Engineer: The target is acyl-[acyl-carrier-protein]--UDP-N-acetylglucosamine O-acyltransferase from the spotted fever group, possibly just one domain of it.

Target sequence: MKVYDSVKCNVVFGSAISNIQLGNLEEAEKNIQMMEDMFNQNLVDQTDIATIYYAKAKLFNIQGKNYEALRRIDDTINACIENGMKPQDLFLTGSYFIKLDVLNNLKKHQEALSLLE

Starting nanobody, numbered sequentially along the chain: QVQLVESGGGSVQAGGSLRLSCAASGSNIEILEAGWFRQAPGKEREGVAALKSLSGKTYYANSVKGRFTVSLDNAKNTVYLQMNSLKPEDTALYYCAAFIVTLGPSGIPGFHVYWGQGTQVTVSA

Backbone model:
Amino acid sequence: MKVYDSVKCNVVFGSAISNIQLGNLEEAEKNIQMMEDMFNQNLVDQTDIATIYYAKAKLFNIQGKNYEALRRIDDTINACIENGMKPQDLFLTGSYFIKLDVLNNLKKHQEALSLLE
Amino acid sequence: QVQLVESGGGSVQAGGSLRLSCAASGSNIEILEAGWFRQAPGKEREGVAALKSLSGKTYYANSVKGRFTVSLDNAKNTVYLQMNSLKPEDTALYYCAAFIVTLGPSGIPGFHVYWGQGTQVTVSA
């Protein structure tokens, strides 16, 4: 039954985000690994790849690994768009805010301004 | 704070219908996925139905497929479960769960799974 596995994956994702925000980076890595394992075992839907990319981007961002964060957040945005999300959808909007932060860290200010539109 | 409130439970004879509602309260929220679960006395909680809001993709337990329909009203942030052709074995406490994104004042998104308190459905023979 996918219903239980999807909820479990979403709870683990929430834990990953909270752990990143609290600085518990080792635990966040374990949370992300659990999500990846569930995805690789086909226990969750293909659209859940976007949340995995998002969590990885957040982790790389807090670690100061700005190019890795940029790659993962671009993967997040592309997955969202391929699933039909529009710029006003909050998950996609939030992903753009992370990308803005990463671009500012990389001193790519012109590209960051174009995201603000 | 986000709150999920279920309603629409009650008693009905076999063959009848009920419509459950699960309303999410709060500002700057969006439901990314929602689902219905049930627990009968002495049994494990089971997943009944789920909907991924952006794709519209739905999932059902085999025991309810063809009889139950999950849907979402984005304007009201409310998830519904239409239950038709009800059977005594559908008797249970029904819970909604929702995976919700919130957008804070700095633009940083928050993500949480919320659970409702449950609403009783009783189907008599």
């Amino acid at each position: 039954m996918k219903v239980y596995d999807s909820v479990k994956c979403n709870v683990v994702f929430g834990s990953a985000i909270s752990n990143i925000q609290l600085g518990n980076l080792e635990e966040a890595e374990k949370n992300i690994q659990m999500m990846e394992d569930m995805f690789n075992q086909n226990l969750v839907d293909q659209t859940d790849i976007a949340t995995i990319y998002y969590a990885k981007a957040k982790l790389f961002n807090i670690q100061g690994k700005n190019y890795e964060a940029l790659r993962r957040i671009d993967d997040t945005i592309n997955a969202c768009i391929e699933n039909g999300m529009k710029p006003q959808d909050l998950f996609l909007t939030g992903s753009y805010f992370i990308k803005l932060d990463v671009l500012n860290n990389l001193k790519k200010h012109q590209e960051a301004l174009s995201l603000l539109e | 704070q986000v709150q999920l409130v279920e309603s629409g439970g009650g008693s009905v004879q076999a063959g009848g219908s009920l419509r459950l509602s699960c309303a999410a309260s709060g500002s700057n929220i969006e439901i990314l996925e929602a689902g219905w679960f049930r627990q009968a006395p002495g049994k494990e909680r089971e997943g009944v139905a789920a909907l991924k809001s952006l794709s519209g993709k739905t999932y059902y337990a085999n025991s309810v497929k063809g009889r139950f329909t999950v849907s979402l009203d984005n304007a009201k942030n409310t998830v519904y479960l239409q239950m038709n052709s009800l059977k005594p074995e559908d008797t249970a406490l029904y819970y909604c769960a929702a995976f919700i994104v919130t957008l804070g004042p700095s633009g940083i998104p928050g993500f949480h799974v919320y659970w409702g308190q449950g609403t009783q459905v009783t189907v008599s023979a």

Analyst: Every structure and binding effect discussed here is computed, not measured.

Engineer: What does P109F do in CDR3?

Analyst: It comes out ahead in the prediction and becomes the baseline. The proline rests only on the target's Gly94, whereas phenylalanine also reaches Leu90, Thr93 and Phe97 and makes a backbone hydrogen bond to Gln21. Glycine leaves room on a helix surface, and the ring probably fills it while covering hydrophobic neighbors.

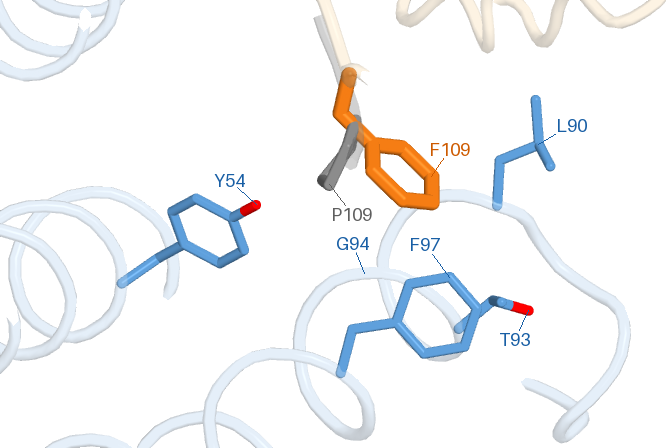
P109F near the target's Leu90, Thr93, Gly94 and Phe97, with the old side chain gray, the new one orange and target residues blue. Here and below, any dashes link polar atoms that lie close in one sampled model; the description keeps to bonds found in a majority of the models.

Engineer: And S55T, in CDR2?

Analyst: The prediction is about level, so the baseline stays. Serine touches the target's Thr47, and threonine adds Asn83, apparently to little effect.

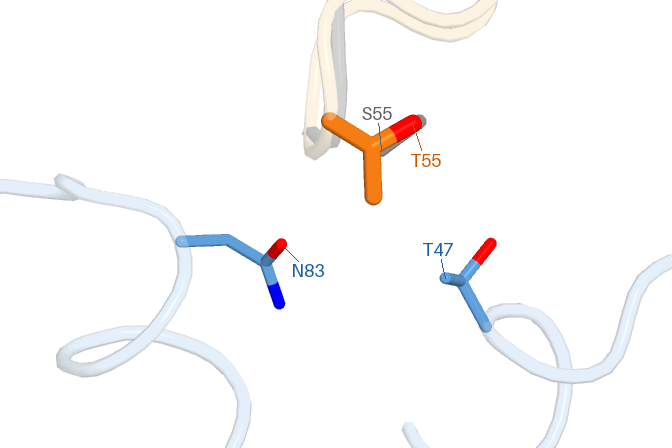
S55T beside the target's Thr47 and Asn83.

Engineer: How about K57S/F99T?

Analyst: That design falls far behind. In CDR2, serine gives up the lysine's salt bridge to the target's Asp45. In CDR3, threonine hydrogen-bonds to the target's Asn10 but loses the ring's contact with Phe13. Either loss could be responsible.

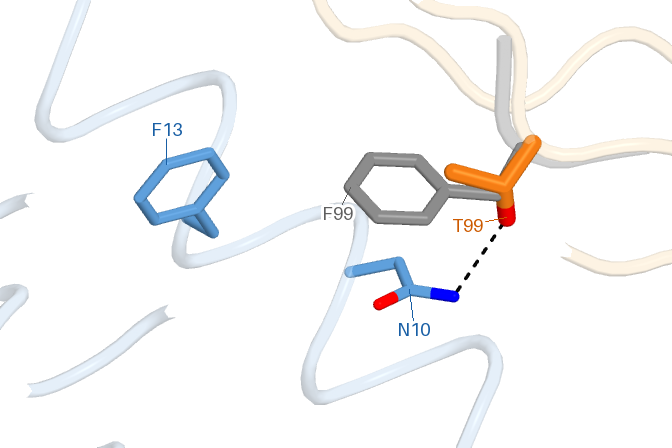
F99T with the target's Asn10 and Phe13.

Engineer: What happens with E30Q/L54F?

Analyst: It comes out ahead, and both substitutions join the baseline. In CDR1, Glu30 sits near the target's Asp89, two negative charges together. Glutamine hydrogen-bonds to that aspartate instead and keeps a bond to the Leu90 backbone. In CDR2, phenylalanine retains leucine's contact with the target's Met85 and adds Asp89. Relieved repulsion and broader packing are both plausible, but their shares can't be separated.

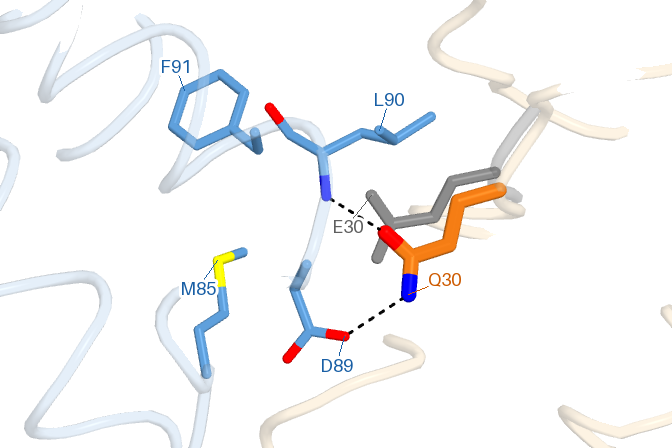
E30Q among the target's Met85, Asp89, Leu90 and Phe91.

Engineer: Where does F54H/Y59F/L103F/V113I land?

Analyst: Behind the baseline. In CDR2, His54 keeps the same partners, but Phe59 lacks the hydroxyl that bonds to the target's Asp45. In CDR3, Phe103 gains the target's Phe97, while Ile113 loses Val11. The losses may outweigh the added aromatic contact.

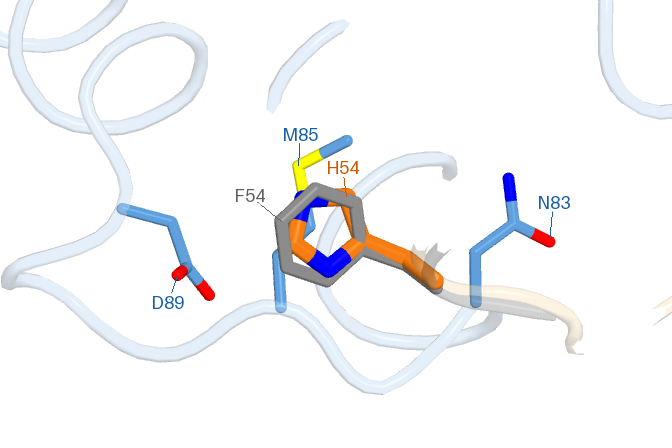
F54H near the target's Asn83, Met85 and Asp89.

Engineer: What about Q30E/L32P/I108N/F111L?

Analyst: It comes out far behind, with no reliable binding arrangement predicted, so there are no new contacts to read. It restores the negative charge at position 30, puts a backbone-constraining proline in CDR1 and makes position 108 in CDR3 polar. It also shrinks Phe111, the CDR3 residue spanning the target's Phe13, Ile17, Tyr54 and Phe91. No single cause can be assigned.

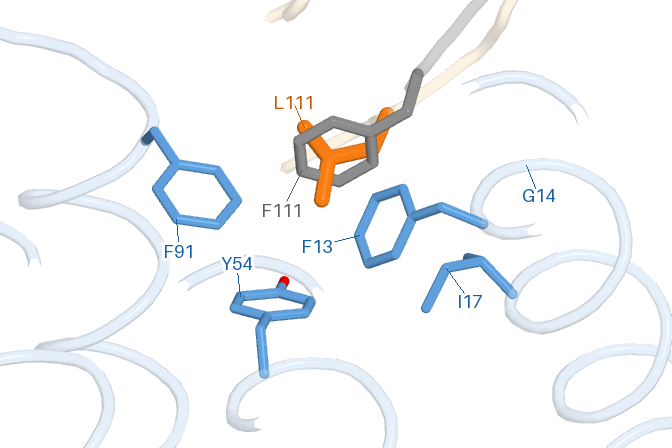
F111L with the target's Phe13, Ile17, Tyr54 and Phe91.

Engineer: Does L32Q alone change anything?

Analyst: It roughly ties and isn't kept. Leucine lies against the target's Phe91, while glutamine only grazes that residue and Met85. The binder's Val101 picks up Phe91, which may compensate.

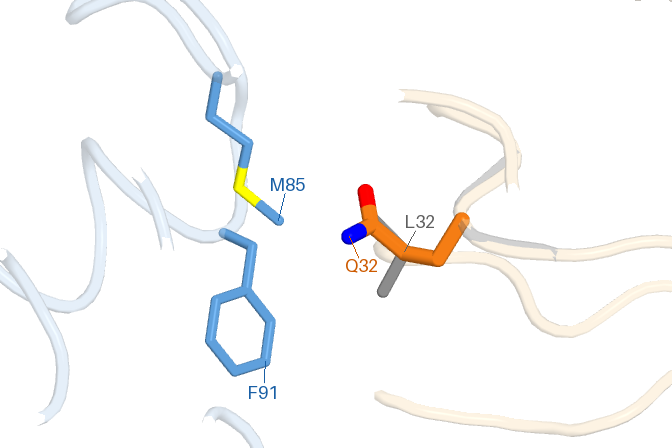
L32Q beside the target's Met85 and Phe91.

Engineer: How does N28L/L32D/F99H/F111L fare?

Analyst: The prediction puts it far behind and cannot place the nanobody with confidence. In the baseline, Asn28 in CDR1 merely brushes the target, but the other three cover its Phe13 and Phe91. A charge, a more polar ring and a smaller side chain could all suit that hydrophobic surface poorly.

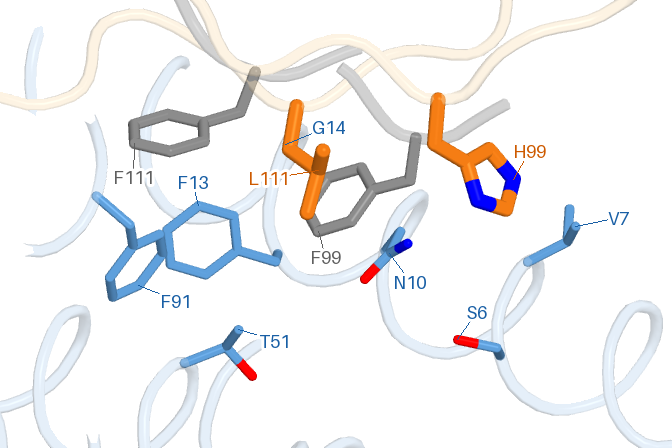
F111L and F99H near the target's Asn10, Phe13 and Phe91.

Engineer: And I29L/Q30K/S55G/F111Y?

Analyst: This one trails by a wide margin. In CDR1, Leu29 stays peripheral, and Lys30 forms a salt bridge with the target's Asp89 but loses the bond to the Leu90 backbone. Gly55 loses a backbone hydrogen bond with the target's Asn83. Tyr111 keeps the phenylalanine's partners and adds a hydrogen bond to the target's Tyr54. The lost backbone bonds or a buried hydroxyl might be costly, though the contacts don't settle it.

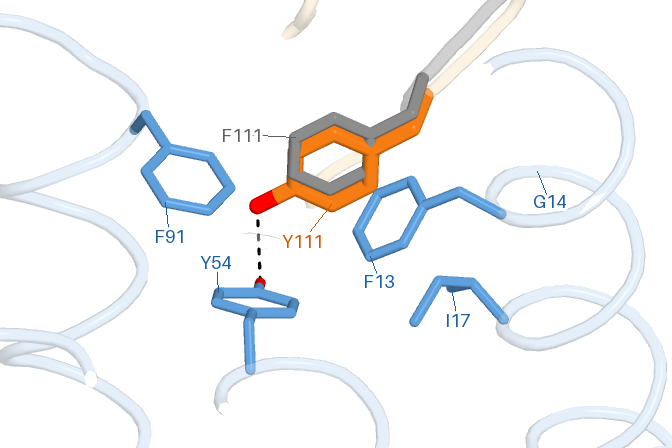
F111Y among the target's Phe13, Ile17, Tyr54 and Phe91.

Engineer: What comes of F54L/F99N?

Analyst: It finishes far behind. Leu54 no longer reaches the target's Asp89, and Asn99 keeps Asn10 but loses Phe13. The binder's Leu32, Phe37 and Tyr59 also shed contacts while Leu103 gains some, suggesting that the interface shifts without these two rings.

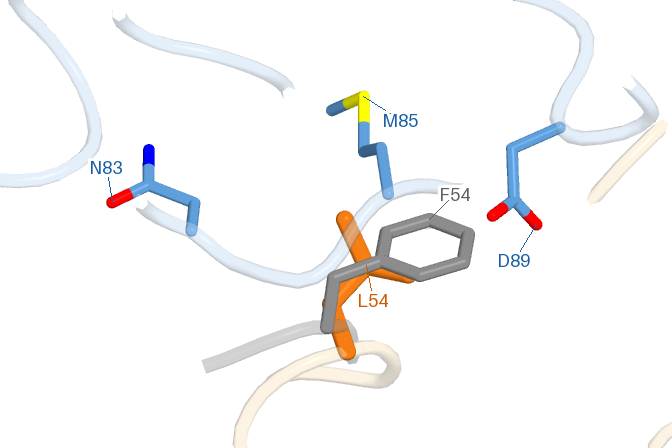
F54L near the target's Asn83, Met85 and Asp89.

Engineer: What does I108T/F111L give?

Analyst: It comes out behind in the prediction. Position 108 loses only a faint touch on the target's Gln21. Leu111 holds on to the target's Phe13 and Phe91 but misses Ile17 and Tyr54. An underfilled pocket seems the likelier cause, although neither substitution is isolated.

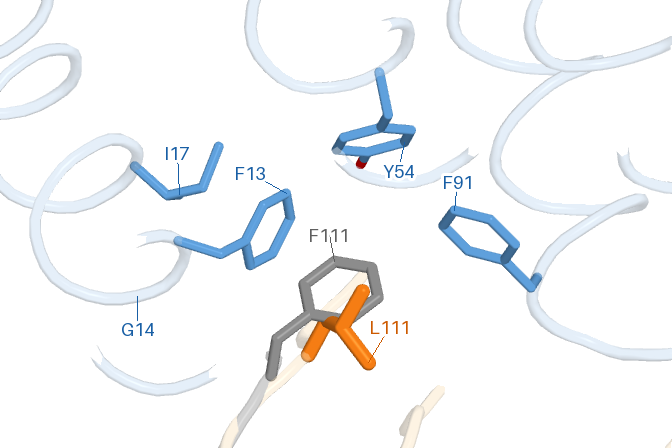
F111L facing the target's Phe13, Ile17, Tyr54 and Phe91.

Engineer: How about I29A/V113F?

Analyst: The baseline stays ahead. Alanine, like isoleucine, hardly meets the target's Leu90, though it could support CDR1 less well. Phe113 keeps the target's Val11 but trades Asn10 for Val7, so the ring may fit awkwardly against this helix.

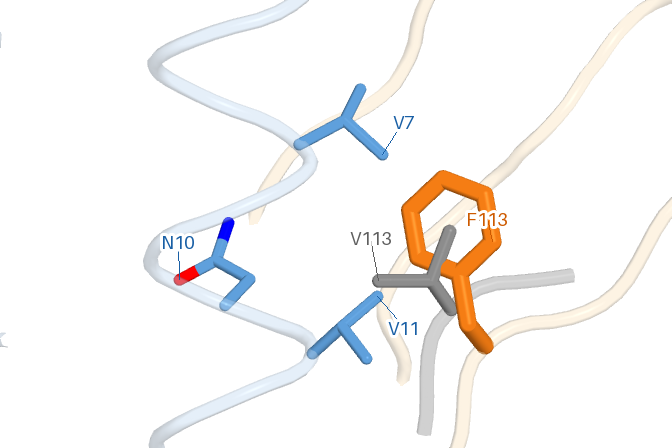
V113F beside the target's Val7, Asn10 and Val11.

Engineer: And V113M by itself?

Analyst: It drops behind. Methionine keeps the target's Asn10 and Val11 and adds Val7, so lost contacts don't explain the result. Compact valine may fit with less strain than a long, flexible chain.

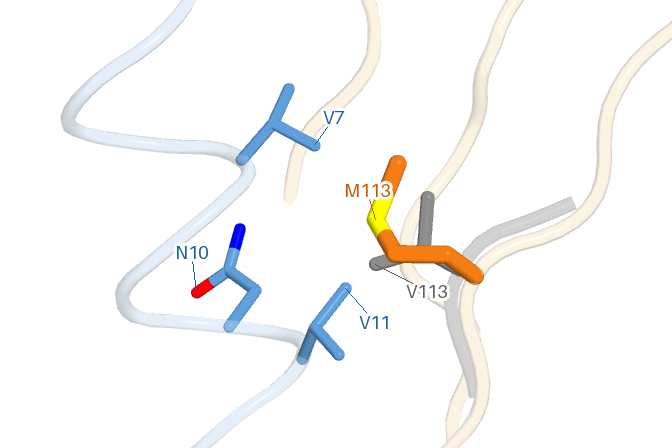
V113M with the target's Val7, Asn10 and Val11.

Engineer: Where does S55T/K57H/I108R/G110D stand?

Analyst: It comes out ahead, and all four enter the baseline. In CDR2, Thr55 rests against the target's Thr47 and Asn83, and His57 replaces the salt bridge to Asp45 with a hydrogen bond. In CDR3, Arg108 lies along the target's Gln21, which isoleucine scarcely reaches, and Asp110 hydrogen-bonds to it where glycine has no steady contact. Since S55T alone is about level on an earlier baseline, engaging Gln21 is a plausible explanation, but an unproven one.

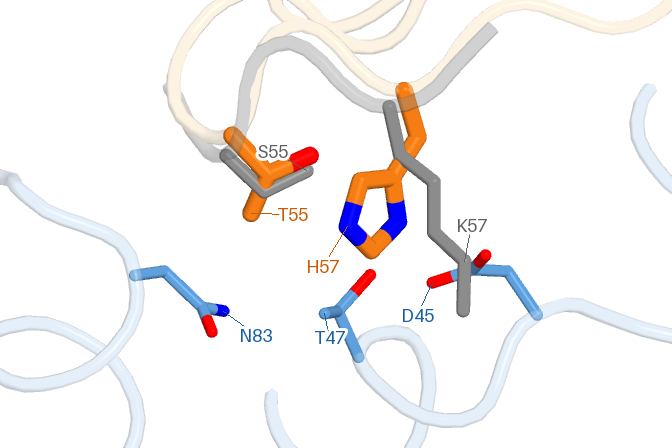
S55T and K57H near the target's Asp45, Thr47 and Asn83.

Engineer: What happens with I29F/K52L/D110Y/V113I?

Analyst: It falls far behind, and the prediction finds no dependable placement. The design removes the salt bridge from Lys52 in CDR2 to the target's Asp48, replaces the aspartate bonded to Gln21, and enlarges positions 29 and 113. Any of these could contribute.

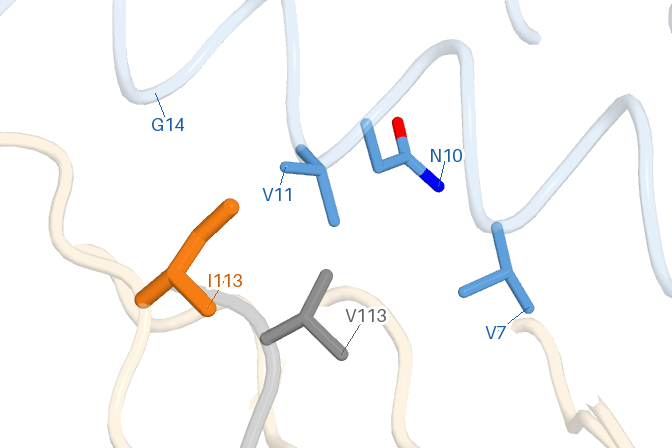
V113I near the target's Val7, Asn10, Val11 and Gly14.

Engineer: Which design is best overall?

Analyst: The one carrying E30Q/L54F/S55T/K57H/I108R/P109F/G110D. It comes out far ahead of the start in the prediction, with a confidently modelled interface.

Its sequence is: QVQLVESGGGSVQAGGSLRLSCAASGSNIQILEAGWFRQAPGKEREGVAALKSFTGHTYYANSVKGRFTVSLDNAKNTVYLQMNSLKPEDTALYYCAAFIVTLGPSGRFDFHVYWGQGTQVTVSA

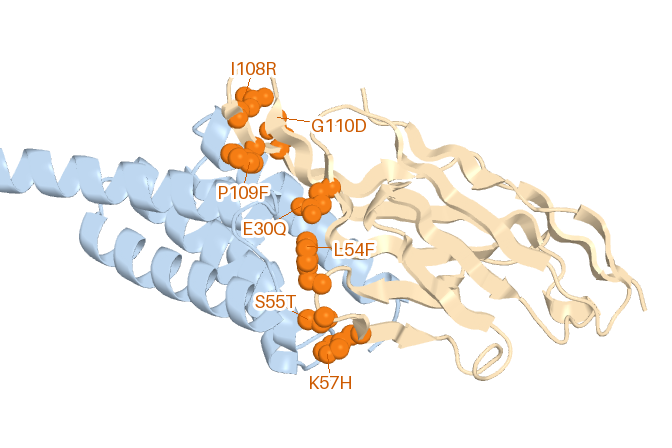
The final complex, with the target pale blue, the binder pale orange and side chains that differ from the start as orange spheres.

Engineer: What does this target want from a binder?

Analyst: The predictions favor phenylalanines in CDR3: Phe109 over the target's Gly94 and Phe97, Phe99 on Asn10 and Phe13, and Phe111 among Phe13, Ile17, Tyr54 and Phe91. The benefit at 109 is shown alone, while every design replacing 99 or 111 falls behind, always alongside other substitutions. Framework Phe37, never varied, covers the target's Val3, Tyr4 and Val7.

Around these, the predictions favor polar partners for the target's acidic residues: Gln30 for Asp89, Lys52 for Asp48, and His57 and Tyr59 for Asp45. The best design also sets Phe54 on the target's Met85 and Asp89, and Arg108 and Asp110 at Gln21, though these rest on combined substitutions. Position 32 tolerates glutamine and position 55 takes serine or threonine.

The predictions point away from a negative charge facing the target's Asp89, smaller or more polar residues at binder positions 99 and 111, and anything bulkier than valine at 113, even when it touches more of the target.